Side-chain changes in an antibody Fv modelled against a MarR-type protein

The target is a bacterial HTH marR-type domain-containing protein, with the sequence: MKSSSNSNISSLESHLGFWLRFVSNHVSTQFSIQIEKEGVSISEWVALRHLFQSTESSTAELISALGMTKGAASKVVSRLEEKLYVKRVSNQVDKREQLLTLTSAGKAIVPRLATLADQNDAAFFECLSQSKRDALMGLLKEIATVHQLKKLPVD

The starting antibody Fv, numbered sequentially along each of its heavy and light chains, is: VH: EVQLVQSGAEVKKPGESLKISCKGSGYSFADLLVGWVRQMPGKGLEWMGIIIVEDSVTRYSPSFQGQVTISADKSITTAYLQWSSLKASDTAMYYCARVNFLRPWAQDHWGQGTLVTVSS VL: DIVMTQTPLSSPVTLGQPASISCRSSQSLKFGNSNKYFYWLQQRPGQPPRLLIYETSKRYSGVPDRFSGSGAGTDFTLKISRVEAEDVGVYYCMQTLKSPYTFGGGTKVEIK

The two are predicted to dock like this:
């Protein structure tokens, strides 16, 4: 923890935003290290998780749900196709549209990656009691709701 | 135990078609992935491609794209390698192998091989 | 395509002596800090290949501990600490980092 400045300006460390970013950056960095051992990037993981929950998704739906640019989403999808985790299928209603879905390999890898995500979260927050974790979760969700935050973290 | 049993040896003439098979047996085949490998007489191993049997999703080596067809019948846990018109240069041993994507993408069980001989 | 280059092409060894096989890839096989996409296969005479080493250094089930793998990046090594008669055959390295998956050209291990 750094001391406050000499100019009577509020110290950076007096802001909750600093602490939220500080902790979040370390959680994300550590998770990236673990998931890379499985050959998957964070952005790829977020896409895989979305497709696992949604069964099928248009590219537009994926872009919207992930908060990525079209170019970034296209690169993520291409890498997942190369890894045989994702396939494209024709939309039976509108054959001009391609839908994204998981292969059976993609469906099998997601639970394994989800376990790593759970373990990473536990590693950072098990130092808090269950009641403190619940309170923190509630406060964060309250703030997200009030400000109508919808863009998911991908990095 | 996972086993891959390939169809028997084939003797063919140039221009003929051929479809060889690789049947998976064993008790947990929900995620069967089969790779095909060619070994020309006295030569090394060449990766031809892979299929996810459940989905029929394939990936070919560029050297074999358009030269062969890889397909599957998930109802009998069988993968196939097919030529529409054989050439003498197709004479080789052809192996199928189970691909374990969790090791990641290792070919960890191999079929016994199918010898294909193409001669006039 | 990632080219895998093995040396030596032939490794005649005296029974009970060590053997060492090298494989070099044309591109790094690292993903993050991990070298998991590198394998060694063994093909005994008249038999299909079998998986020997996966993830660079992990012995597959049933593989004796006289076999060890090591390496990182572009340079990988298979060592046999004491060659036995059953170790005669051709050894192939393989990568699965990028499609198409590629094999080395093979190293023949033979007695004397």

All structures and effects on binding described here are computed predictions, not measurements.

The first mutant carries light Y101→V, which reads as a loss for predicted binding. Neither side chain at this CDR-L3 position holds a steady contact with the target, but heavy F101 loses its packing against target I109, and heavy W105 against target Y85. The tyrosine may therefore act indirectly, by supporting CDR-H3. The starting sequence remains the working design.

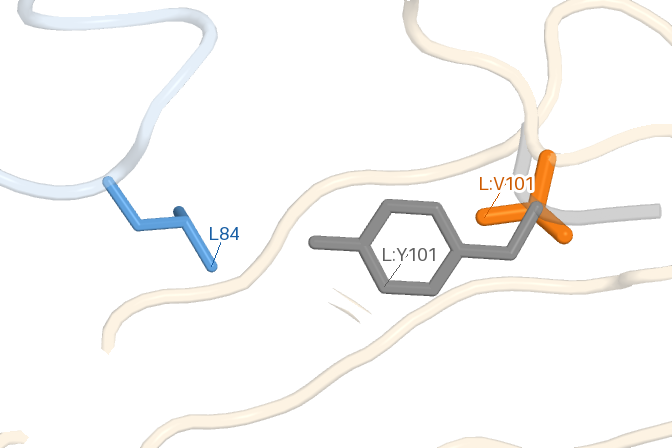
Light Y101→V is shown near target L84, with the old side chain gray, the new one orange and the target blue. Here and below, any dashes link polar atoms that lie close in one sampled model; only those that persist from model to model count as bonds in the text.

Of the working design and the light Y37→F mutant, the better predicted binder is the mutant, by a wide margin. In CDR-L1, the tyrosine only grazes target E38 and G39, whereas phenylalanine packs against G39. Light S34 also gains contact with target E36, although light K36 loses its hydrogen bond to the backbone of target K37. Removing the hydroxyl plausibly lets the ring settle against the glycine without burying a polar group. The change is carried forward.

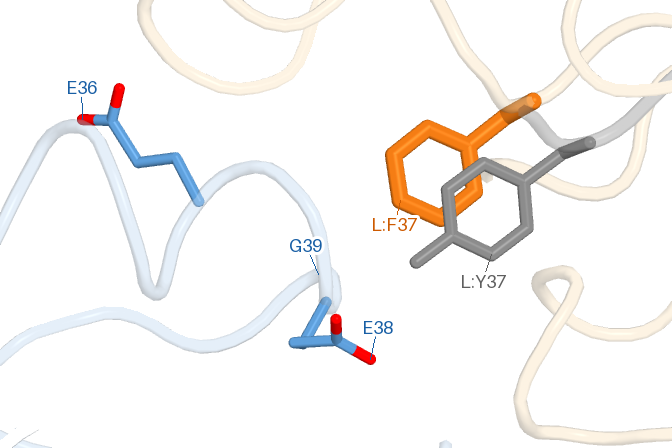
Light Y37→F is shown with target E36, E38 and G39.

For heavy F101→Y together with light F31→Y, predicted binding deteriorates sharply relative to the working design. Beforehand, heavy F101 in CDR-H3 rests on target Y85, A105, A108 and I109, and light F31 in CDR-L1 covers target E36, G39, V40 and S41. The mutant cannot be placed reliably on the target, so its contacts are unknown, and this pair alone cannot show which added hydroxyl is poorly tolerated.

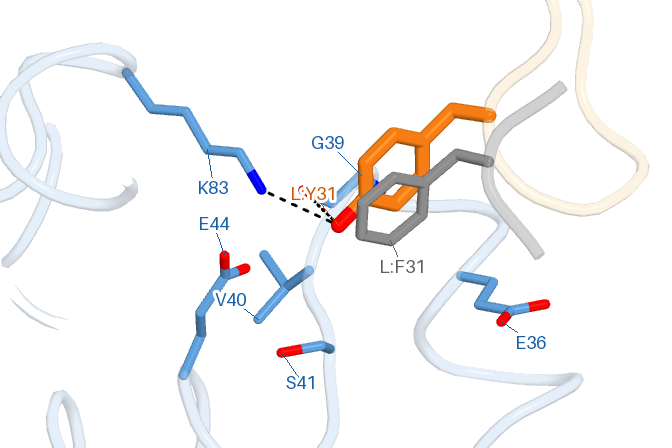
Light F31→Y is shown with target E36, G39, V40 and S41.

Following heavy F101→L and light S99→G, the complex shows impaired binding in the prediction. Leucine retains target Y85 and A105 but not A108 or I109. In CDR-L3, glycine preserves the backbone hydrogen bond to target E82 while giving up the serine's packing there. Heavy D55 also loses its salt bridge with target K87. The cost cannot be assigned to either change alone.

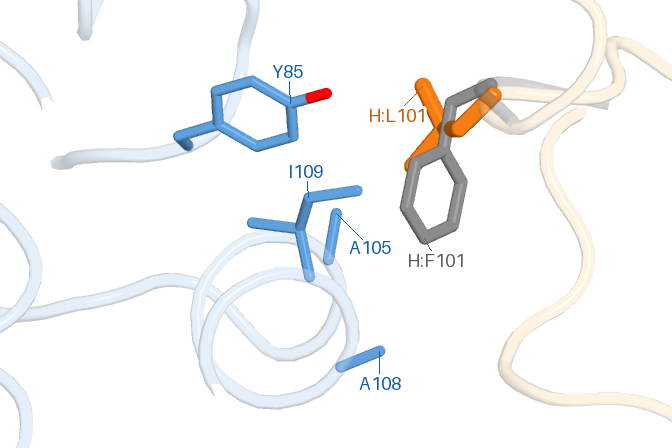
Heavy F101→L is shown with target Y85, A105, A108 and I109.

The paired changes light F31→R and light F37→S are predicted to hurt binding. Both phenylalanines lie against target G39, with light F31 also covering its neighbours, and neither replacement keeps a stable contact. Light N33 and S34 let go of target E36 as well. A new salt bridge from light K36 to target E38 apparently cannot make up for the lost packing.

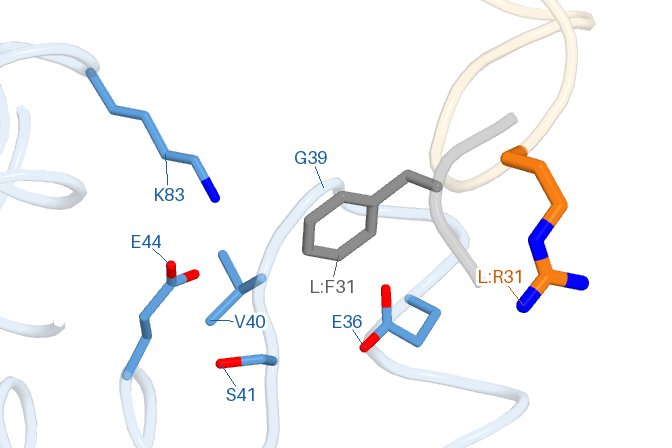
Light F31→R is shown with target E36, G39, V40 and S41.

Light S99→N appears to make little difference to predicted binding. Serine packs against target E82 and hydrogen-bonds to it through its own backbone, while asparagine merely brushes it. This CDR-L3 contact thus seems to contribute little, and the working design keeps its serine.

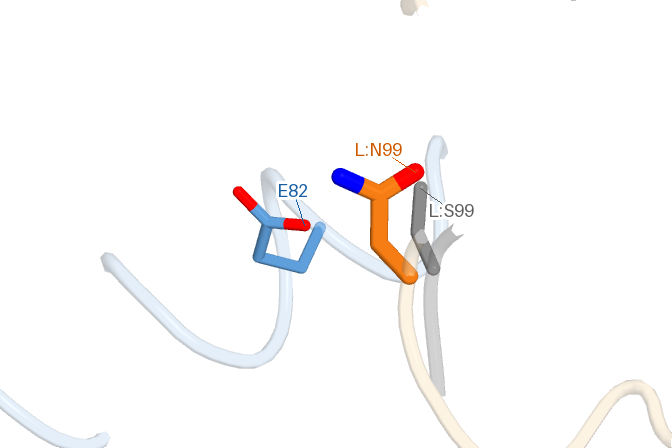
Light S99→N is shown with target E82.

Between the working design and the heavy F101→V mutant, neither is clearly the better predicted binder. Valine retains target A105 but gives up Y85, A108 and I109. Other contacts shift both ways: heavy D55 and R59 gain packing on target K87 and E82, respectively, while heavy W105 leaves target K83. An aromatic ring seems dispensable here, perhaps because CDR-H2 compensates. The working design is unchanged.

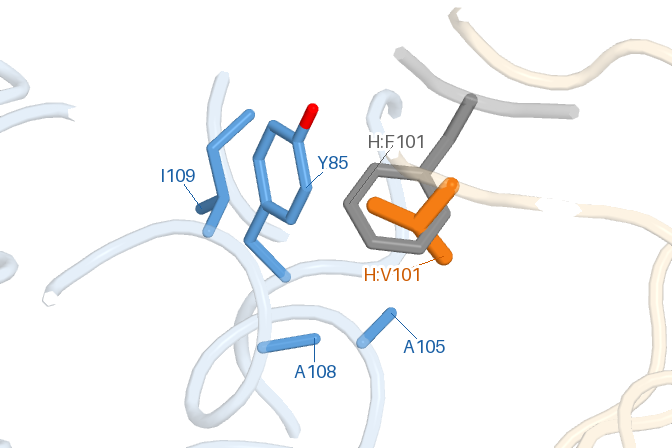
Heavy F101→V is shown with target Y85, A105, A108 and I109.

With heavy I52→D, modelled binding falls far below that of the working design. This CDR-H2 isoleucine sits against target T103, whereas aspartate only skims T103, S104 and A105. The likely penalty is the exchange of nonpolar packing for a charge that is costly to shield from water, close to the already acidic heavy E54 and D55.

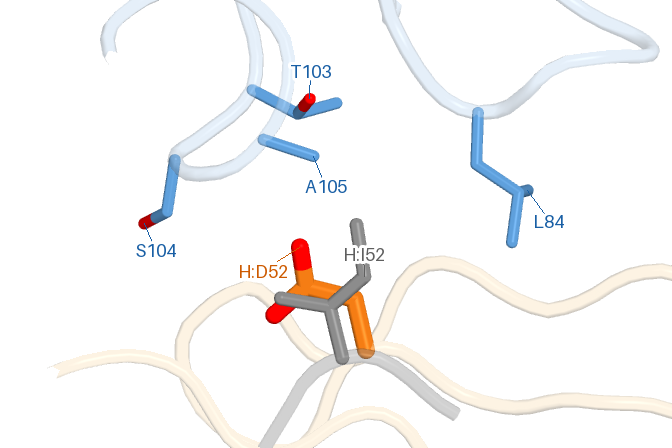
Heavy I52→D is shown with target L84, T103, S104 and A105.

After heavy F101→Y and light F37→M, the complex is expected to bind much more weakly. Tyrosine holds target A105 and I109 but loses Y85 and A108, and methionine scarcely reaches target G39, where the phenylalanine lay. A hydroxyl on a largely nonpolar patch and the loss of a flat ring are both plausible costs, but this mutant does not separate them.

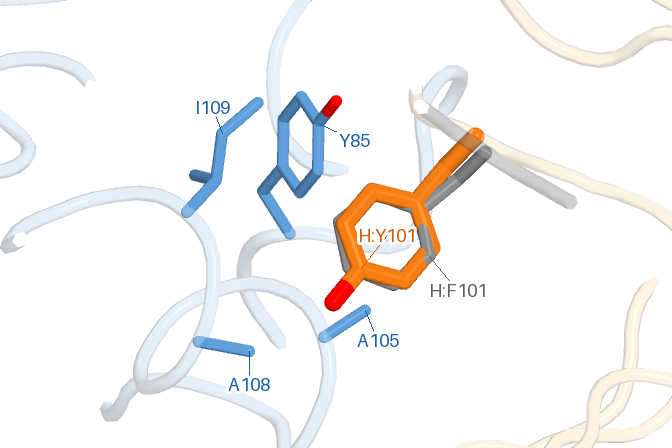
Heavy F101→Y is shown with target Y85, A105, A108 and I109.

The heavy T58→S change is about neutral for computed binding. In CDR-H2, threonine makes only glancing contact with target L84, and serine makes none that persists. The adjacent heavy R59 trades a hydrogen bond to the backbone of target E81 for packing on E82. The position seems peripheral, and threonine stays.

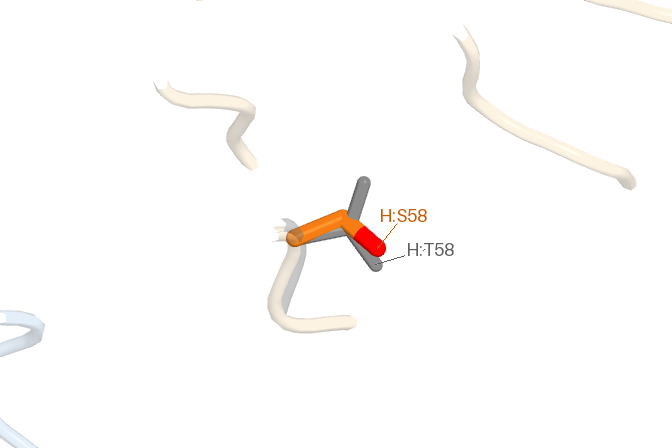
Heavy T58→S is shown, with no target residue near enough to draw.

Light F31→I amounts to a loss for predicted binding. Isoleucine keeps target E36 but no longer covers G39, V40 or S41, and light N33 and S34 lose their hold on target E36. Light K36 gains a salt bridge with target E38, again without rescuing the mutant. A side chain that branches next to the backbone probably fits this surface less well than a flat ring.

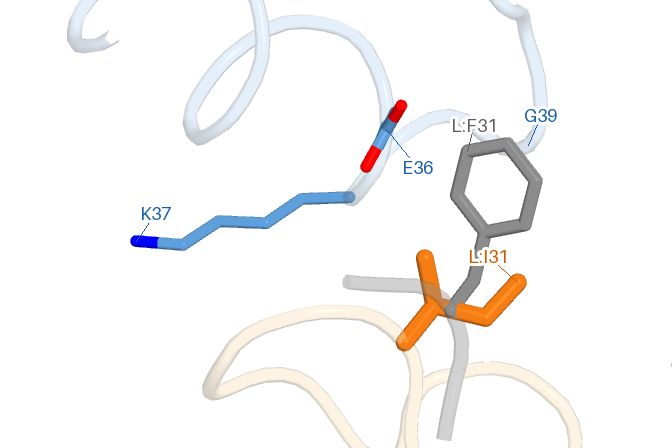
Light F31→I is shown with target E36, K37 and G39, the old binder overlaid on the new pose.

Of the working design and the heavy W105→E mutant, the prediction favors the working design. The CDR-H3 tryptophan spans target K83, L84 and Y85, while glutamate finds no lasting partner. Heavy F101 also shifts away from target A105 and I109 and onto L84. The broad indole ring may both supply packing and position the rest of its loop.

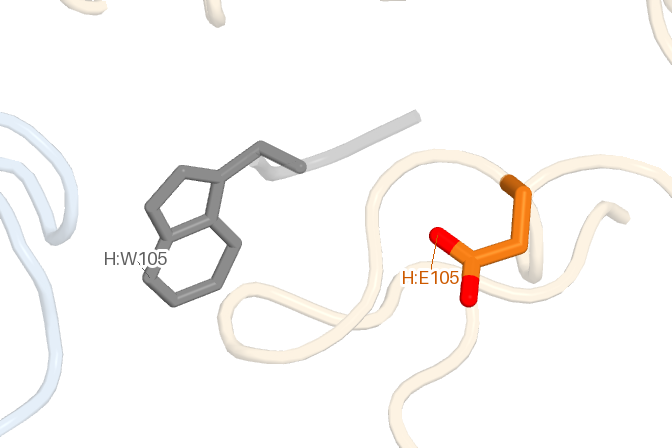
Heavy W105→E is shown with the old binder overlaid on the new pose and no target residue near enough to draw.

For light F31→Y alone, predicted binding deteriorates greatly. No dependable pose emerges to compare with the phenylalanine's contacts at target E36, G39, V40 and S41. The site may lack room or a partner for the hydroxyl, though the contacts cannot confirm this. The change could by itself account for the earlier double-tyrosine result, which leaves the effect of heavy F101→Y unresolved.

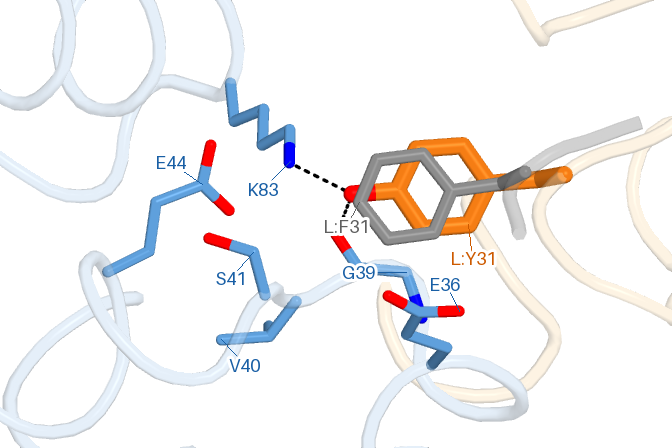
Light F31→Y is shown among target E36, G39, V40, S41, E44 and K83.

Following heavy W105→L and light G32→I, the modelled complex shows severely impaired binding. In the working design, the tryptophan lies across target K83, L84 and Y85, and the CDR-L1 glycine just reaches target E36. The mutant's placement is too uncertain to assign contacts. Leucine may cover too little surface, or isoleucine may strain a loop that relies on glycine, and neither effect is isolated.

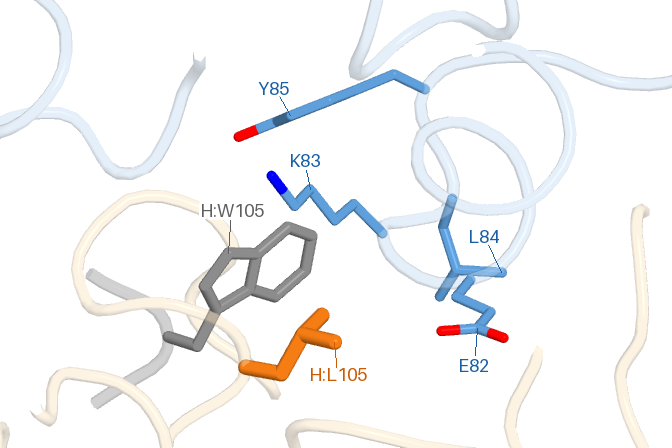
Heavy W105→L is shown with target E82, K83, L84 and Y85.

The light K36→N change helps predicted binding. The CDR-L1 lysine rests against target K37, whereas asparagine forms a hydrogen bond to that residue's backbone. Elsewhere, heavy R59 gains packing on target E82 and heavy F101 loses it on target Y85. A short, neutral amide probably suits this spot because it engages the backbone without bringing like charges together. This mutant becomes the working design.

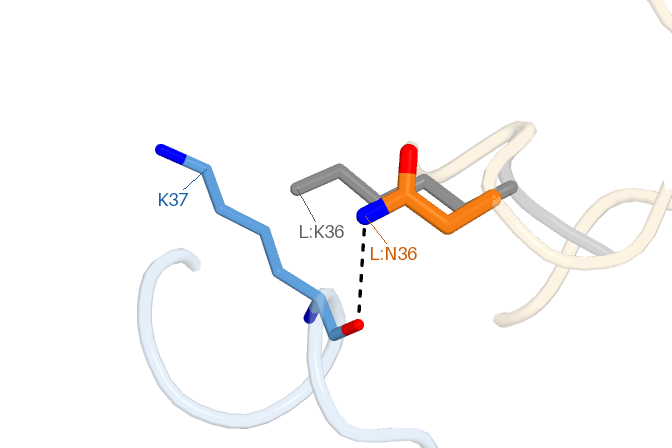
Light K36→N is shown with target K37.

Heavy F101→V with heavy P104→K reads as a gain for predicted binding. Valine keeps target A105 and I109 and releases A108. Where the CDR-H3 proline hardly met target K37, lysine packs against target E38 and forms a salt bridge with it, despite lying near the positive target R112. Heavy L102 adds contact with target I109, and heavy W105 a hydrogen bond to target Y85. Since valine alone was neutral earlier, the salt bridge is an attractive explanation, but lysine is not tested separately. Both changes are carried forward.

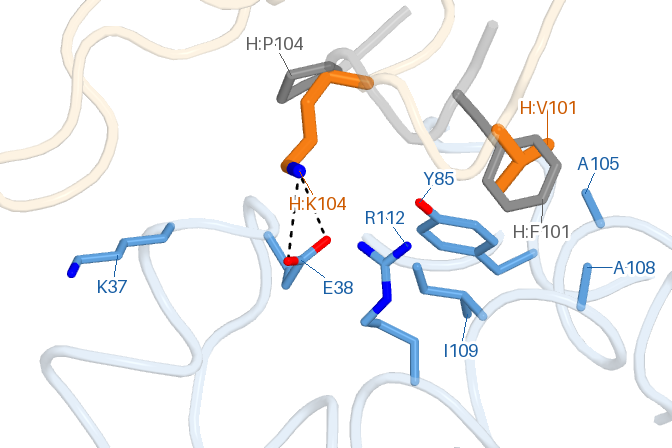
Heavy F101→V and P104→K are shown with target K37, E38, Y85, A105, A108, I109 and R112.

Between the working design and the light F31→M mutant, the prediction finds little to choose. Methionine keeps target G39 but loses E36 and V40, and light N36 loses its hydrogen bond to the backbone of target K37. These losses would suggest a cost, so the contacts do not fully explain the result; nonpolar cover of target G39 may be what matters most. Phenylalanine is retained.

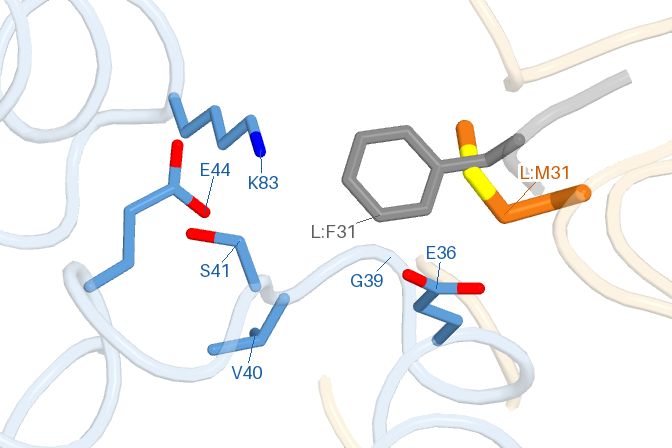
Light F31→M is shown with target E36, G39, V40 and S41.

The best design overall combines light Y37→F, light K36→N, heavy F101→V and heavy P104→K. It has a confidently modelled interface and is predicted to bind far better than the start. Its sequence is: VH: EVQLVQSGAEVKKPGESLKISCKGSGYSFADLLVGWVRQMPGKGLEWMGIIIVEDSVTRYSPSFQGQVTISADKSITTAYLQWSSLKASDTAMYYCARVNVLRKWAQDHWGQGTLVTVSS VL: DIVMTQTPLSSPVTLGQPASISCRSSQSLKFGNSNNFFYWLQQRPGQPPRLLIYETSKRYSGVPDRFSGSGAGTDFTLKISRVEAEDVGVYYCMQTLKSPYTFGGGTKVEIK

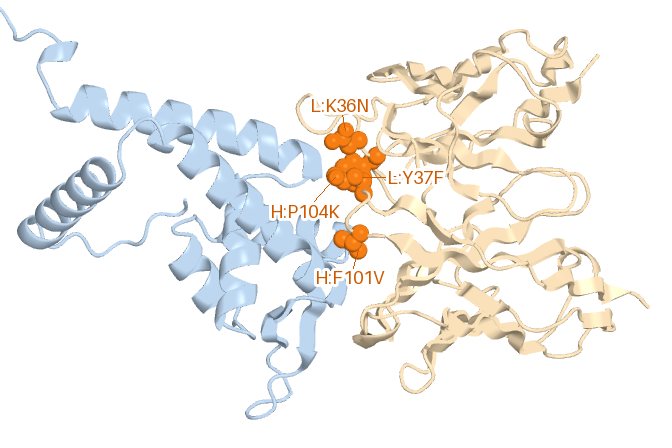
The final complex is shown with the target pale blue, the binder pale orange and the side chains that differ from the start as orange spheres.

The predictions favor a binder that covers target G39 with nonpolar side chains from CDR-L1. Phenylalanine suits light positions 31 and 37, and methionine is tolerated at 31. Beside this patch, they favor a neutral hydrogen-bonding residue at light 36 for the backbone of target K37, and lysine at heavy 104 facing target E38, at least when paired with valine at heavy 101.

Across the rest of the site, the favored arrangement places tryptophan at heavy 105 over target L84 and Y85, isoleucine at heavy 52 against target T103, and a nonpolar residue at heavy 101 on target A105, where valine suffices. Heavy D55 pairs with target K87 and heavy R59 hydrogen-bonds to the backbone of target E81 and E82, although neither binder residue is varied. The predictions argue against tyrosine at light 31 or 37, isoleucine at light 31, acidic residues at heavy 52 or 105, and shrinking light Y101 to valine, even though that tyrosine makes no steady contact with the target.